# Binding a surface of mixed charge on a PaaB protein

How can an antibody cover exposed hydrophobic side chains when acidic and basic groups lie right beside them? That is the problem at this largely helical site on a phenylacetic acid degradation PaaB family protein from Halobacteria.

Target sequence: MKYEVFARINAGDELINVGNVDAENDRLAKVYAYRTFDEEDWDRLVVVRREHMVEATNVGNMPDTPGDAA

Starting antibody Fv: VH: QVQLPESGPRLVKPSETLSLTCSVSGESVSNQYVEWTWIRQHPGKGLEWIGNINHTGHTHYSPSLKTRLTISIDTSKNQFYLRLNSATAADTAVYYCARIGEVNDGDEPIGLAMDVWGQGTTVTVSS VL: DIVMTQSPLSLPVTPGEPASISCRSSQSLLDNDGYNLLDWYLQKPGQSPQLLIYLASYRFSGVPDRFSGSGSGTYFTLKISRVEAEDVGVYYCMQSFGTPWTFGQGTKVEIK

Here is the predicted structure of the unmutated complex.
């Protein structure tokens, strides 16, 4: 299961995507993210399952957006 | 069955580089659910963590060794390595490699632990 | 660095009797999901360390049920309910909560 990893250095900063991890469950995803993305003292570090992300690329370029995966 | 024999020179001269190899058998060194680690044990003392590496090449190093230390993986040989530059007598120890594998509560993985260890190799740093 | 302090450092035991080893950390090892990042290892004479207990209280596969771990936060205990001759060696606690990972000094268990 693929997860995107988001983080920020200070409260009030935007969360930015710092990378991704592959894990069997949310618990291991957090463990891998904490261990991999540890070069900064993050204010916040979160993981999001890729399956919960909704693709918005090309929506603003309608009307013709062929090739969306099923 | 996973096995992790360590190898390398048993005697290293001061100021030279201490270089060790951990040969992994029974599993791919590039397994994404595993990390690889080096631990050492000084004569008459306890265990000291050196550092870890994962399948992406991301490393964690002991801060006391970080400036001299490189851990790396060679997926084609199924090995990972320890290099410690500018060796001194204080680096004399038994060196272990180990696997950091997933550990479970029932059938659910809940963490990581050093579940397989090599047999250890003694390195002496002396003139 | 997180300092790990074991007690006792030497533990002579009589076979068949219980044994108890404590481990204190200089800060809490409890993570945000409620797991304690504290493991126990045994190094038998002439051997490499082997994992006994992970996350304070979970017994590793193949470890006899006479071994048990307990504790939370900064204080942890390993217990052997009935010591056997094969249990001799040096026991280490280790934290993986923070870098560097650190071990206790070790507790040498020996038959008296």

Every structure and effect on binding here comes from computation, not experiment. Binder residues carry H: or L: for the heavy or light chain, target residues have no prefix, and numbering is sequential along each chain. Each trial starts from the incumbent, the best design so far.

## CDR-H3 and CDR-L1 around Arg27

The H:Ile110 backbone hydrogen-bonds to Arg27, L:Asp31 forms a salt bridge with that arginine, and H:Leu112 rests against Val31, Tyr32 and Arg35. Do H:I110V, H:L112R and L:D31L together weaken the interaction?

Yes, predicted binding weakens greatly, and the incumbent stays. The pose shifts: H:Arg112 bonds to Tyr32 and the Asp22 backbone, L:Leu31 leaves Arg27 for Val31, and H:Glu35 loses its salt bridge to Arg35. Both the lost ion pairs and the charge placed in a hydrophobic spot may contribute.

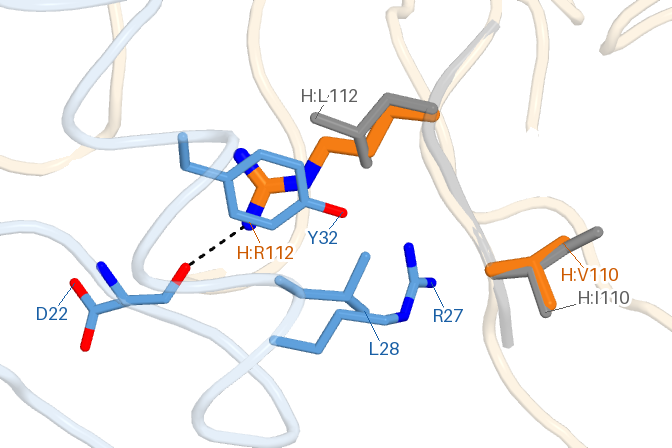
H:L112R and H:I110V near Asp22, Arg27, Leu28 and Tyr32, with the old binder laid onto the new pose, old side chains gray, new ones orange and target residues blue. Dashes in these pictures mark polar contacts in a single prediction; the text goes by what most predictions agree on, which may be fewer bonds.

L:Asp33 lies against Arg27 and forms salt bridges with it and Lys30. In which direction does L:D33W push binding?

Sharply downward in the prediction, so it is dropped. The variant cannot be placed reliably on the target, leaving no contacts to explain the result.

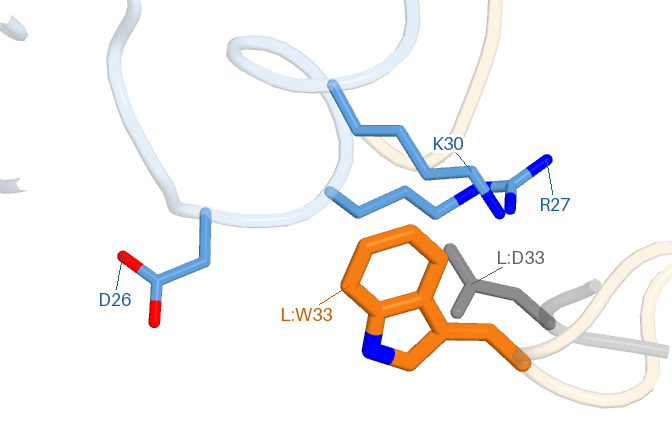
L:D33W beside Asp26, Arg27 and Lys30.

H:Glu108 hydrogen-bonds to Asn25 but sits near the similarly charged Glu24. What happens to binding if we go with H:E108N?

Predicted binding is roughly unchanged, and the incumbent stays. Asparagine keeps the Asn25 bond without the charge, suggesting that the repulsion costs little.

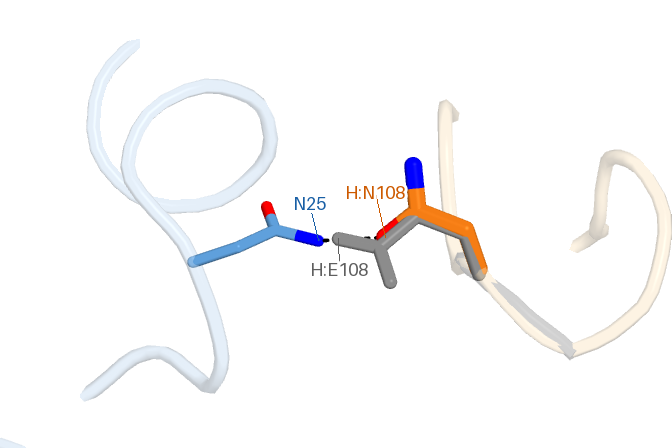
H:E108N beside Asn25.

H:Glu102 touches Leu28 and hydrogen-bonds to Tyr32, close to Glu24. H:Pro109 rests on Glu24 and Leu28, its backbone bonded to Asn25. Are H:E102L and H:P109Y likely to hurt the interaction?

No, they are predicted to help, and both enter the incumbent. H:Leu102 keeps Leu28 while shedding the repulsion and the Tyr32 bond, H:Tyr109 preserves proline's contacts, and H:Tyr33 gains a backbone bond to Tyr32. Neither replacement can be credited alone.

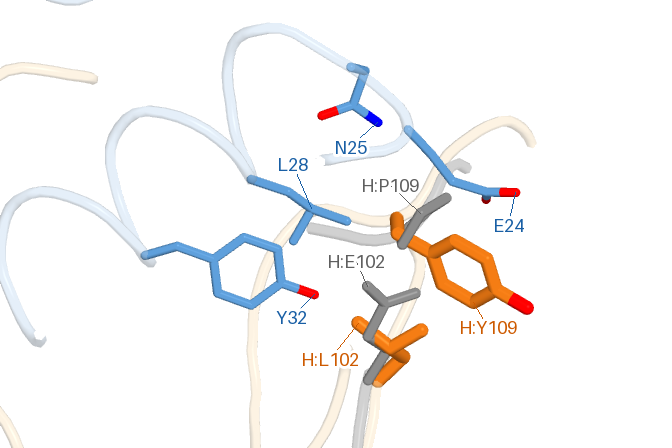
H:P109Y and H:E102L near Glu24, Asn25, Leu28 and Tyr32.

In this incumbent, L:Asp33 still pairs with Arg27 and Lys30. If the binder now carried L:D33W, would binding get stronger?

No, it is predicted to weaken greatly, so aspartate stays. Tryptophan lies across Asp26, Arg27 and Lys30, but broad contact apparently cannot make up for the lost salt bridges.

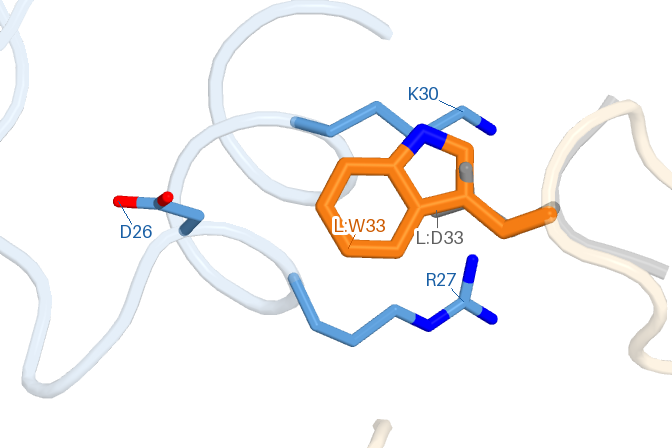
L:D33W with Asp26, Arg27 and Lys30.

## The helix from Arg27 to Arg35

H:Tyr33 in CDR-H1 bonds to Asp22 and contacts Tyr32, H:Asn52 in CDR-H2 only grazes Arg35, and H:Tyr109 covers Glu24 and Leu28. Do H:Y33H, H:N52D and H:Y109P weaken the interaction?

No, the modelled interaction tightens, and all three are carried forward. H:Asp52 forms a salt bridge with Arg35, H:His33 keeps only the backbone bond to Tyr32, and the restored proline makes the same contacts as H:Tyr109. The new ion pair is a plausible cause, though the trial does not isolate it.

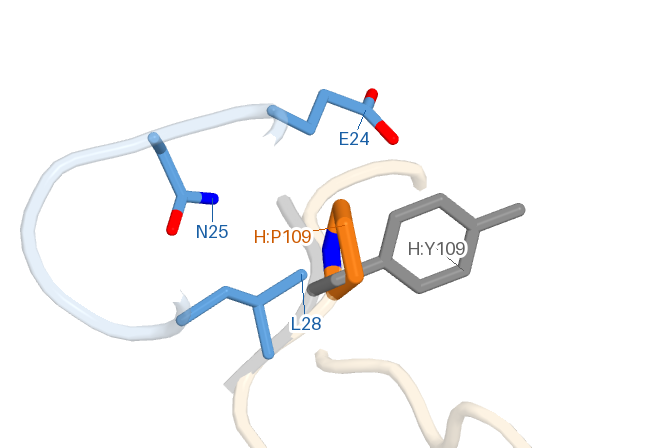
H:Y109P near Glu24, Asn25 and Leu28.

H:Leu102 and H:Pro109 both lean on Leu28, while the H:Ile110 backbone holds Arg27. In which direction do H:L102M, H:P109T and H:I110V push binding?

Downward, by the prediction, and none is kept. Threonine hydrogen-bonds to Glu24 and valine retains the backbone bond, but methionine leaves Leu28 and merely brushes Glu24 and Tyr32. Poorer coverage of Leu28 may be the cost.

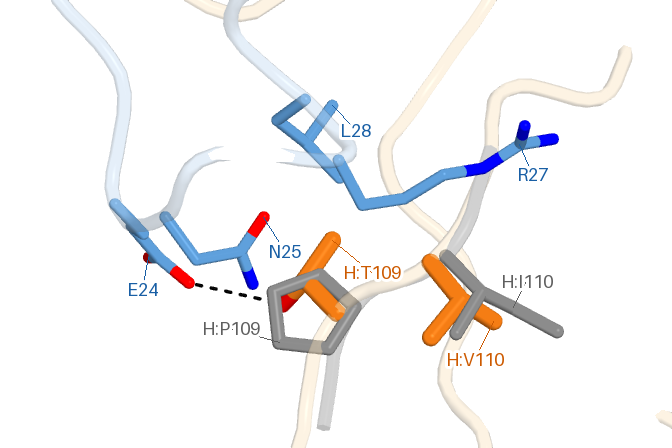
H:P109T and H:I110V near Glu24, Asn25, Arg27 and Leu28.

In CDR-H3, H:Gly111 just reaches Leu28, and H:Leu112 sits against Val31 and Tyr32. What happens to binding with H:G111A and H:L112I?

Predicted binding gets much weaker, and the incumbent stands. Alanine finds no lasting contact, isoleucine trades Tyr32 for Arg35, and the loop's bonds to Asn25 disappear. An added methyl group or branching nearer the backbone may distort the loop.

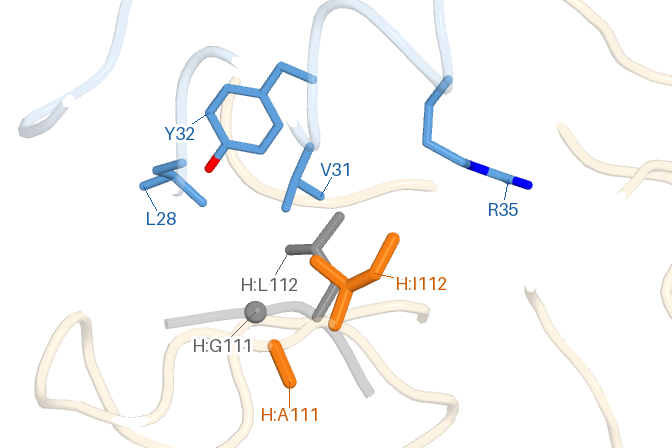
H:L112I and H:G111A near Leu28, Val31, Tyr32 and Arg35.

L:Trp101 in CDR-L3 lies against Arg35, while H:Gly111 skims Leu28. Are H:G111I and L:W101L likely to hurt the interaction?

Yes, they are expected to hurt it badly, and both are discarded. H:Ile111 reaches Val31 as H:Leu112 loses it, and L:Leu101 has no stable contact. Crowding within CDR-H3, loss of the aromatic face beside Arg35, or both could explain this.

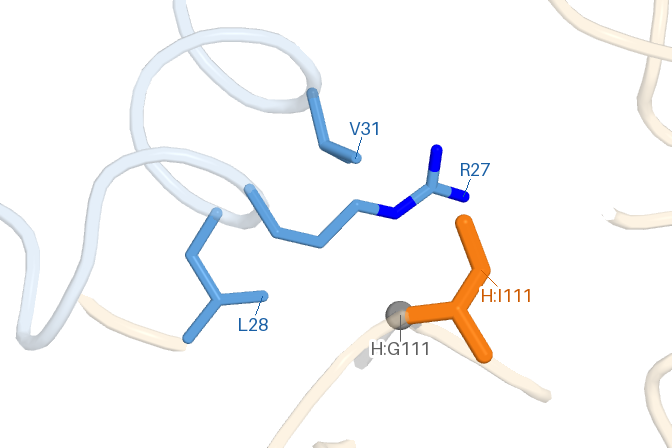
H:G111I near Arg27, Leu28 and Val31.

H:Pro109 contacts Glu24, Asn25 and Leu28, while the H:Ile110 backbone and L:Asp31 engage Arg27. If the binder carried H:P109E, H:I110R and L:D31R, would binding get stronger?

No, computed binding weakens greatly, so the incumbent remains. The pose shifts, H:Glu109 makes only faint contact, H:Arg110 presses against Arg27, and L:Arg31 lies against Tyr34. Exchanging attraction to Arg27 for repulsion probably contributes.

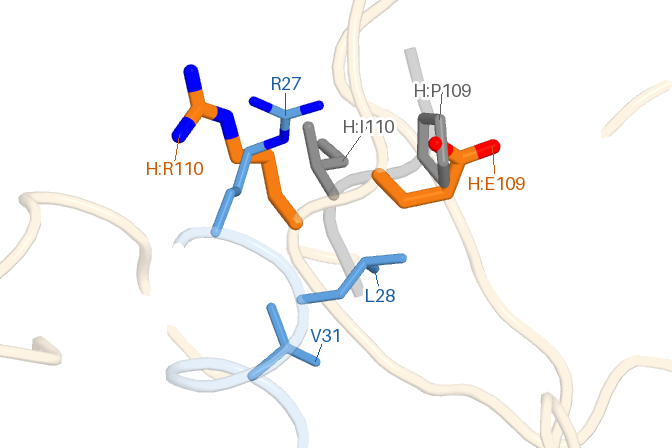
H:P109E and H:I110R near Arg27, Leu28 and Val31, with the old binder laid onto the new pose.

Arg27 therefore still meets the H:Ile110 backbone and the L:Asp31 carboxylate. Do H:I110V and L:D31L by themselves weaken the interaction?

Yes, the predicted interaction weakens, and neither is kept. Valine preserves the backbone bond and adds contact with Arg27, whereas leucine hardly reaches it. The missing salt bridge is the likelier cause.

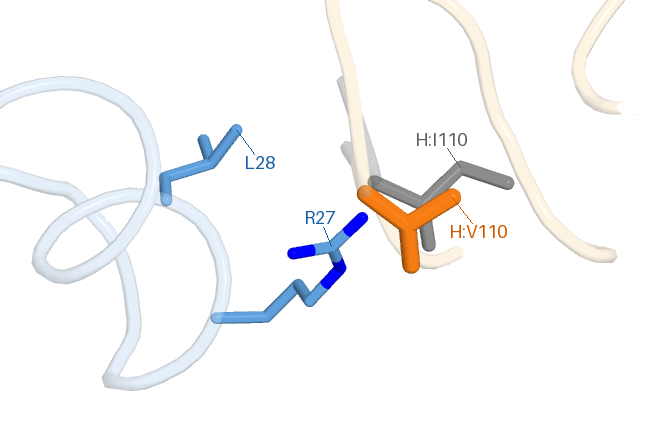
H:I110V beside Arg27 and Leu28.

## The patch around Leu28 and Tyr32

H:Leu102 rests on Leu28. In which direction does H:L102E push binding?

Upward in the prediction, and glutamate returns to the incumbent. It contacts Leu28 and Tyr32 and hydrogen-bonds to the latter, while H:His33 gains bonds to Asp22. These gains seem to outweigh repulsion from Glu24. The earlier improvement with leucine may have depended on the accompanying H:Tyr109 or on the different surroundings.

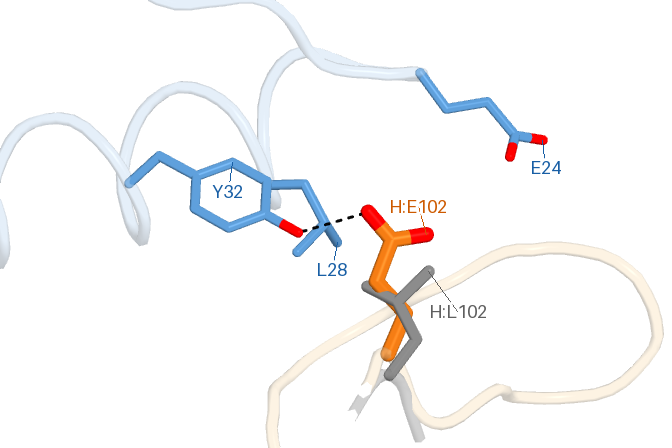
H:L102E near Glu24, Leu28 and Tyr32.

H:Leu112 nestles against Val31 and Tyr32. What happens to binding if we go with H:L112Y?

Predicted binding gets much weaker, so leucine stays. Tyrosine contacts Leu28 and Val31 but not Tyr32, and H:His33 loses its bonds to Asp22 and Tyr32. The ring seems to fit poorly and disturb its neighbours. A need for leucine's shape would also fit the arginine and isoleucine trials.

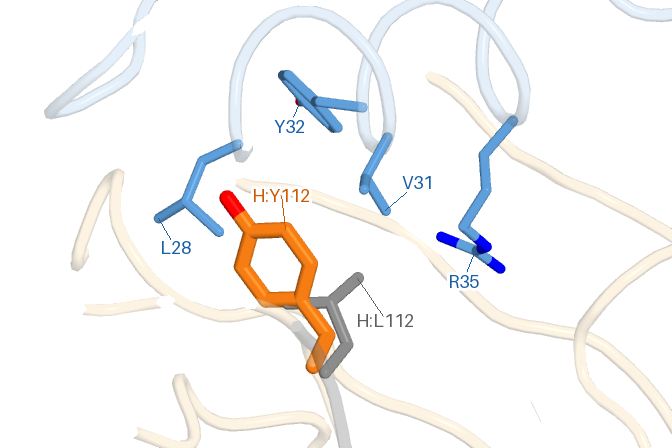
H:L112Y among Leu28, Val31, Tyr32 and Arg35.

## The partners of Arg27, Lys30 and Arg35

H:Asp52 pairs with Arg35, L:Asp33 pairs with Arg27 and Lys30, and L:Leu37 grazes Arg27. Are H:D52F, L:D33S and L:L37I likely to hurt the interaction?

Yes, the predicted loss is large, and the incumbent holds. Phenylalanine lies against Arg35, serine hydrogen-bonds to Lys30, and isoleucine remains peripheral. Removing salt bridges at both ends of the site probably matters, though their shares cannot be separated.

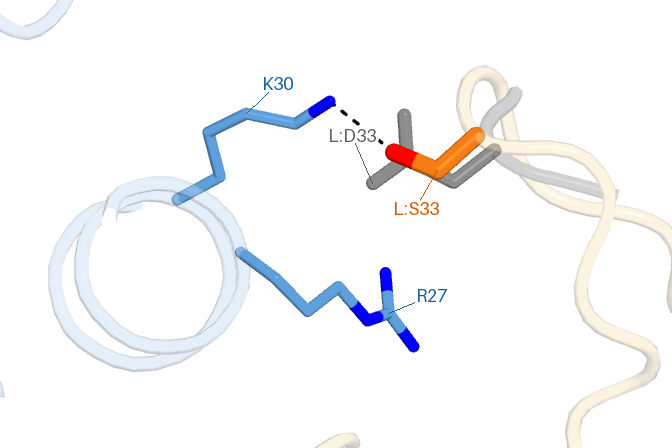
L:D33S beside Arg27 and Lys30.

L:Tyr35 in CDR-L1 lies against Arg27. If the binder carried L:Y35F, would binding get stronger?

No, predicted binding stays about the same, and tyrosine is retained. Phenylalanine makes the same contact, so the hydroxyl appears dispensable.

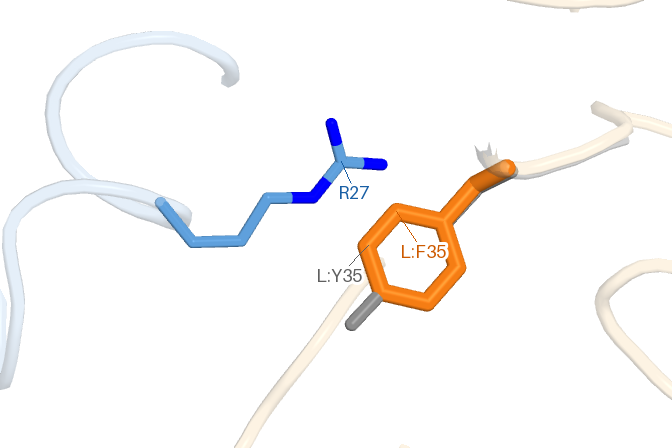
L:Y35F beside Arg27.

H:Glu35 in CDR-H1 lies along Arg35 and forms a salt bridge with it. Does H:E35D weaken the interaction?

No, the modelled interaction is essentially unaffected, and the incumbent stays. The shorter aspartate loses some packing but keeps the salt bridge, suggesting that charge matters more than length.

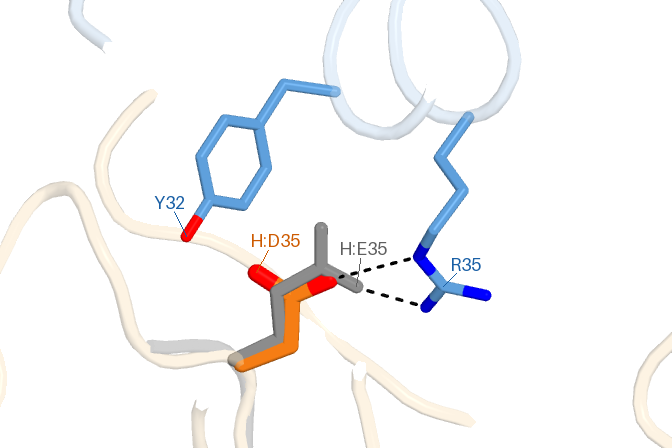
H:E35D near Tyr32 and Arg35.

H:Pro109 rests on Glu24 and Leu28, and L:Tyr35 on Arg27. In which direction do H:P109S and L:Y35S push binding?

Downward, as computed, so neither is adopted. H:Ser109 hydrogen-bonds to Glu24 and L:Ser35 to Arg27, but L:Asp31 loses its salt bridge and H:Glu108 its bond to Asn25. The rings may support neighbouring contacts in a way that small polar side chains cannot.

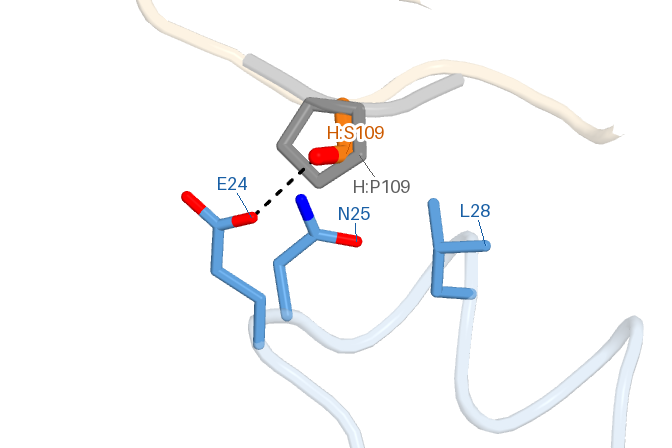
H:P109S near Glu24, Asn25 and Leu28.

## The whole interface

The best design overall is: VH: QVQLPESGPRLVKPSETLSLTCSVSGESVSNQHVEWTWIRQHPGKGLEWIGDINHTGHTHYSPSLKTRLTISIDTSKNQFYLRLNSATAADTAVYYCARIGEVNDGDEPIGLAMDVWGQGTTVTVSS VL: DIVMTQSPLSLPVTPGEPASISCRSSQSLLDNDGYNLLDWYLQKPGQSPQLLIYLASYRFSGVPDRFSGSGSGTYFTLKISRVEAEDVGVYYCMQSFGTPWTFGQGTKVEIK

It differs from the start only by H:Y33H and H:N52D, since the replacements at heavy-chain positions 102 and 109 are reversed along the way. Its interface is modelled with confidence, and its predicted binding is far better than the start's, a gain that belongs to the pair jointly.

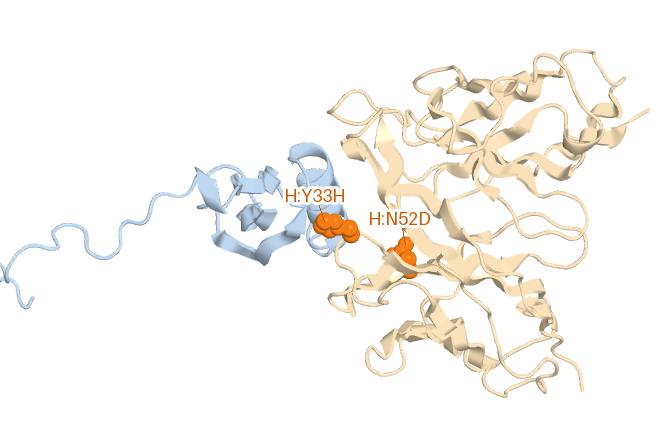
The final complex, with the target pale blue, the binder pale orange and side chains that differ from the start as orange spheres.

The predictions favor acidic side chains facing the helix's basic residues: L:Asp31 at Arg27, L:Asp33 at Arg27 and Lys30, and H:Asp52 with either H:Glu35 or H:Asp35 at Arg35. Aromatic rings flank these ion pairs, with L:Trp101 beside Arg35 and either L:Tyr35 or L:Phe35 beside Arg27.

Between them, the predictions favor H:Leu112 against Val31 and Tyr32, with H:His33 and H:Glu102 supplying hydrogen bonds nearby. Keeping H:Gly111 and a ring such as H:Pro109 also looks preferable, though that evidence comes from combined replacements. H:Glu108 can give way to a neutral residue that still bonds to Asn25.

They argue against trading salt bridges for hydrophobic bulk, bringing positive charge near Arg27, and changing the size or shape of H:Gly111 and H:Leu112.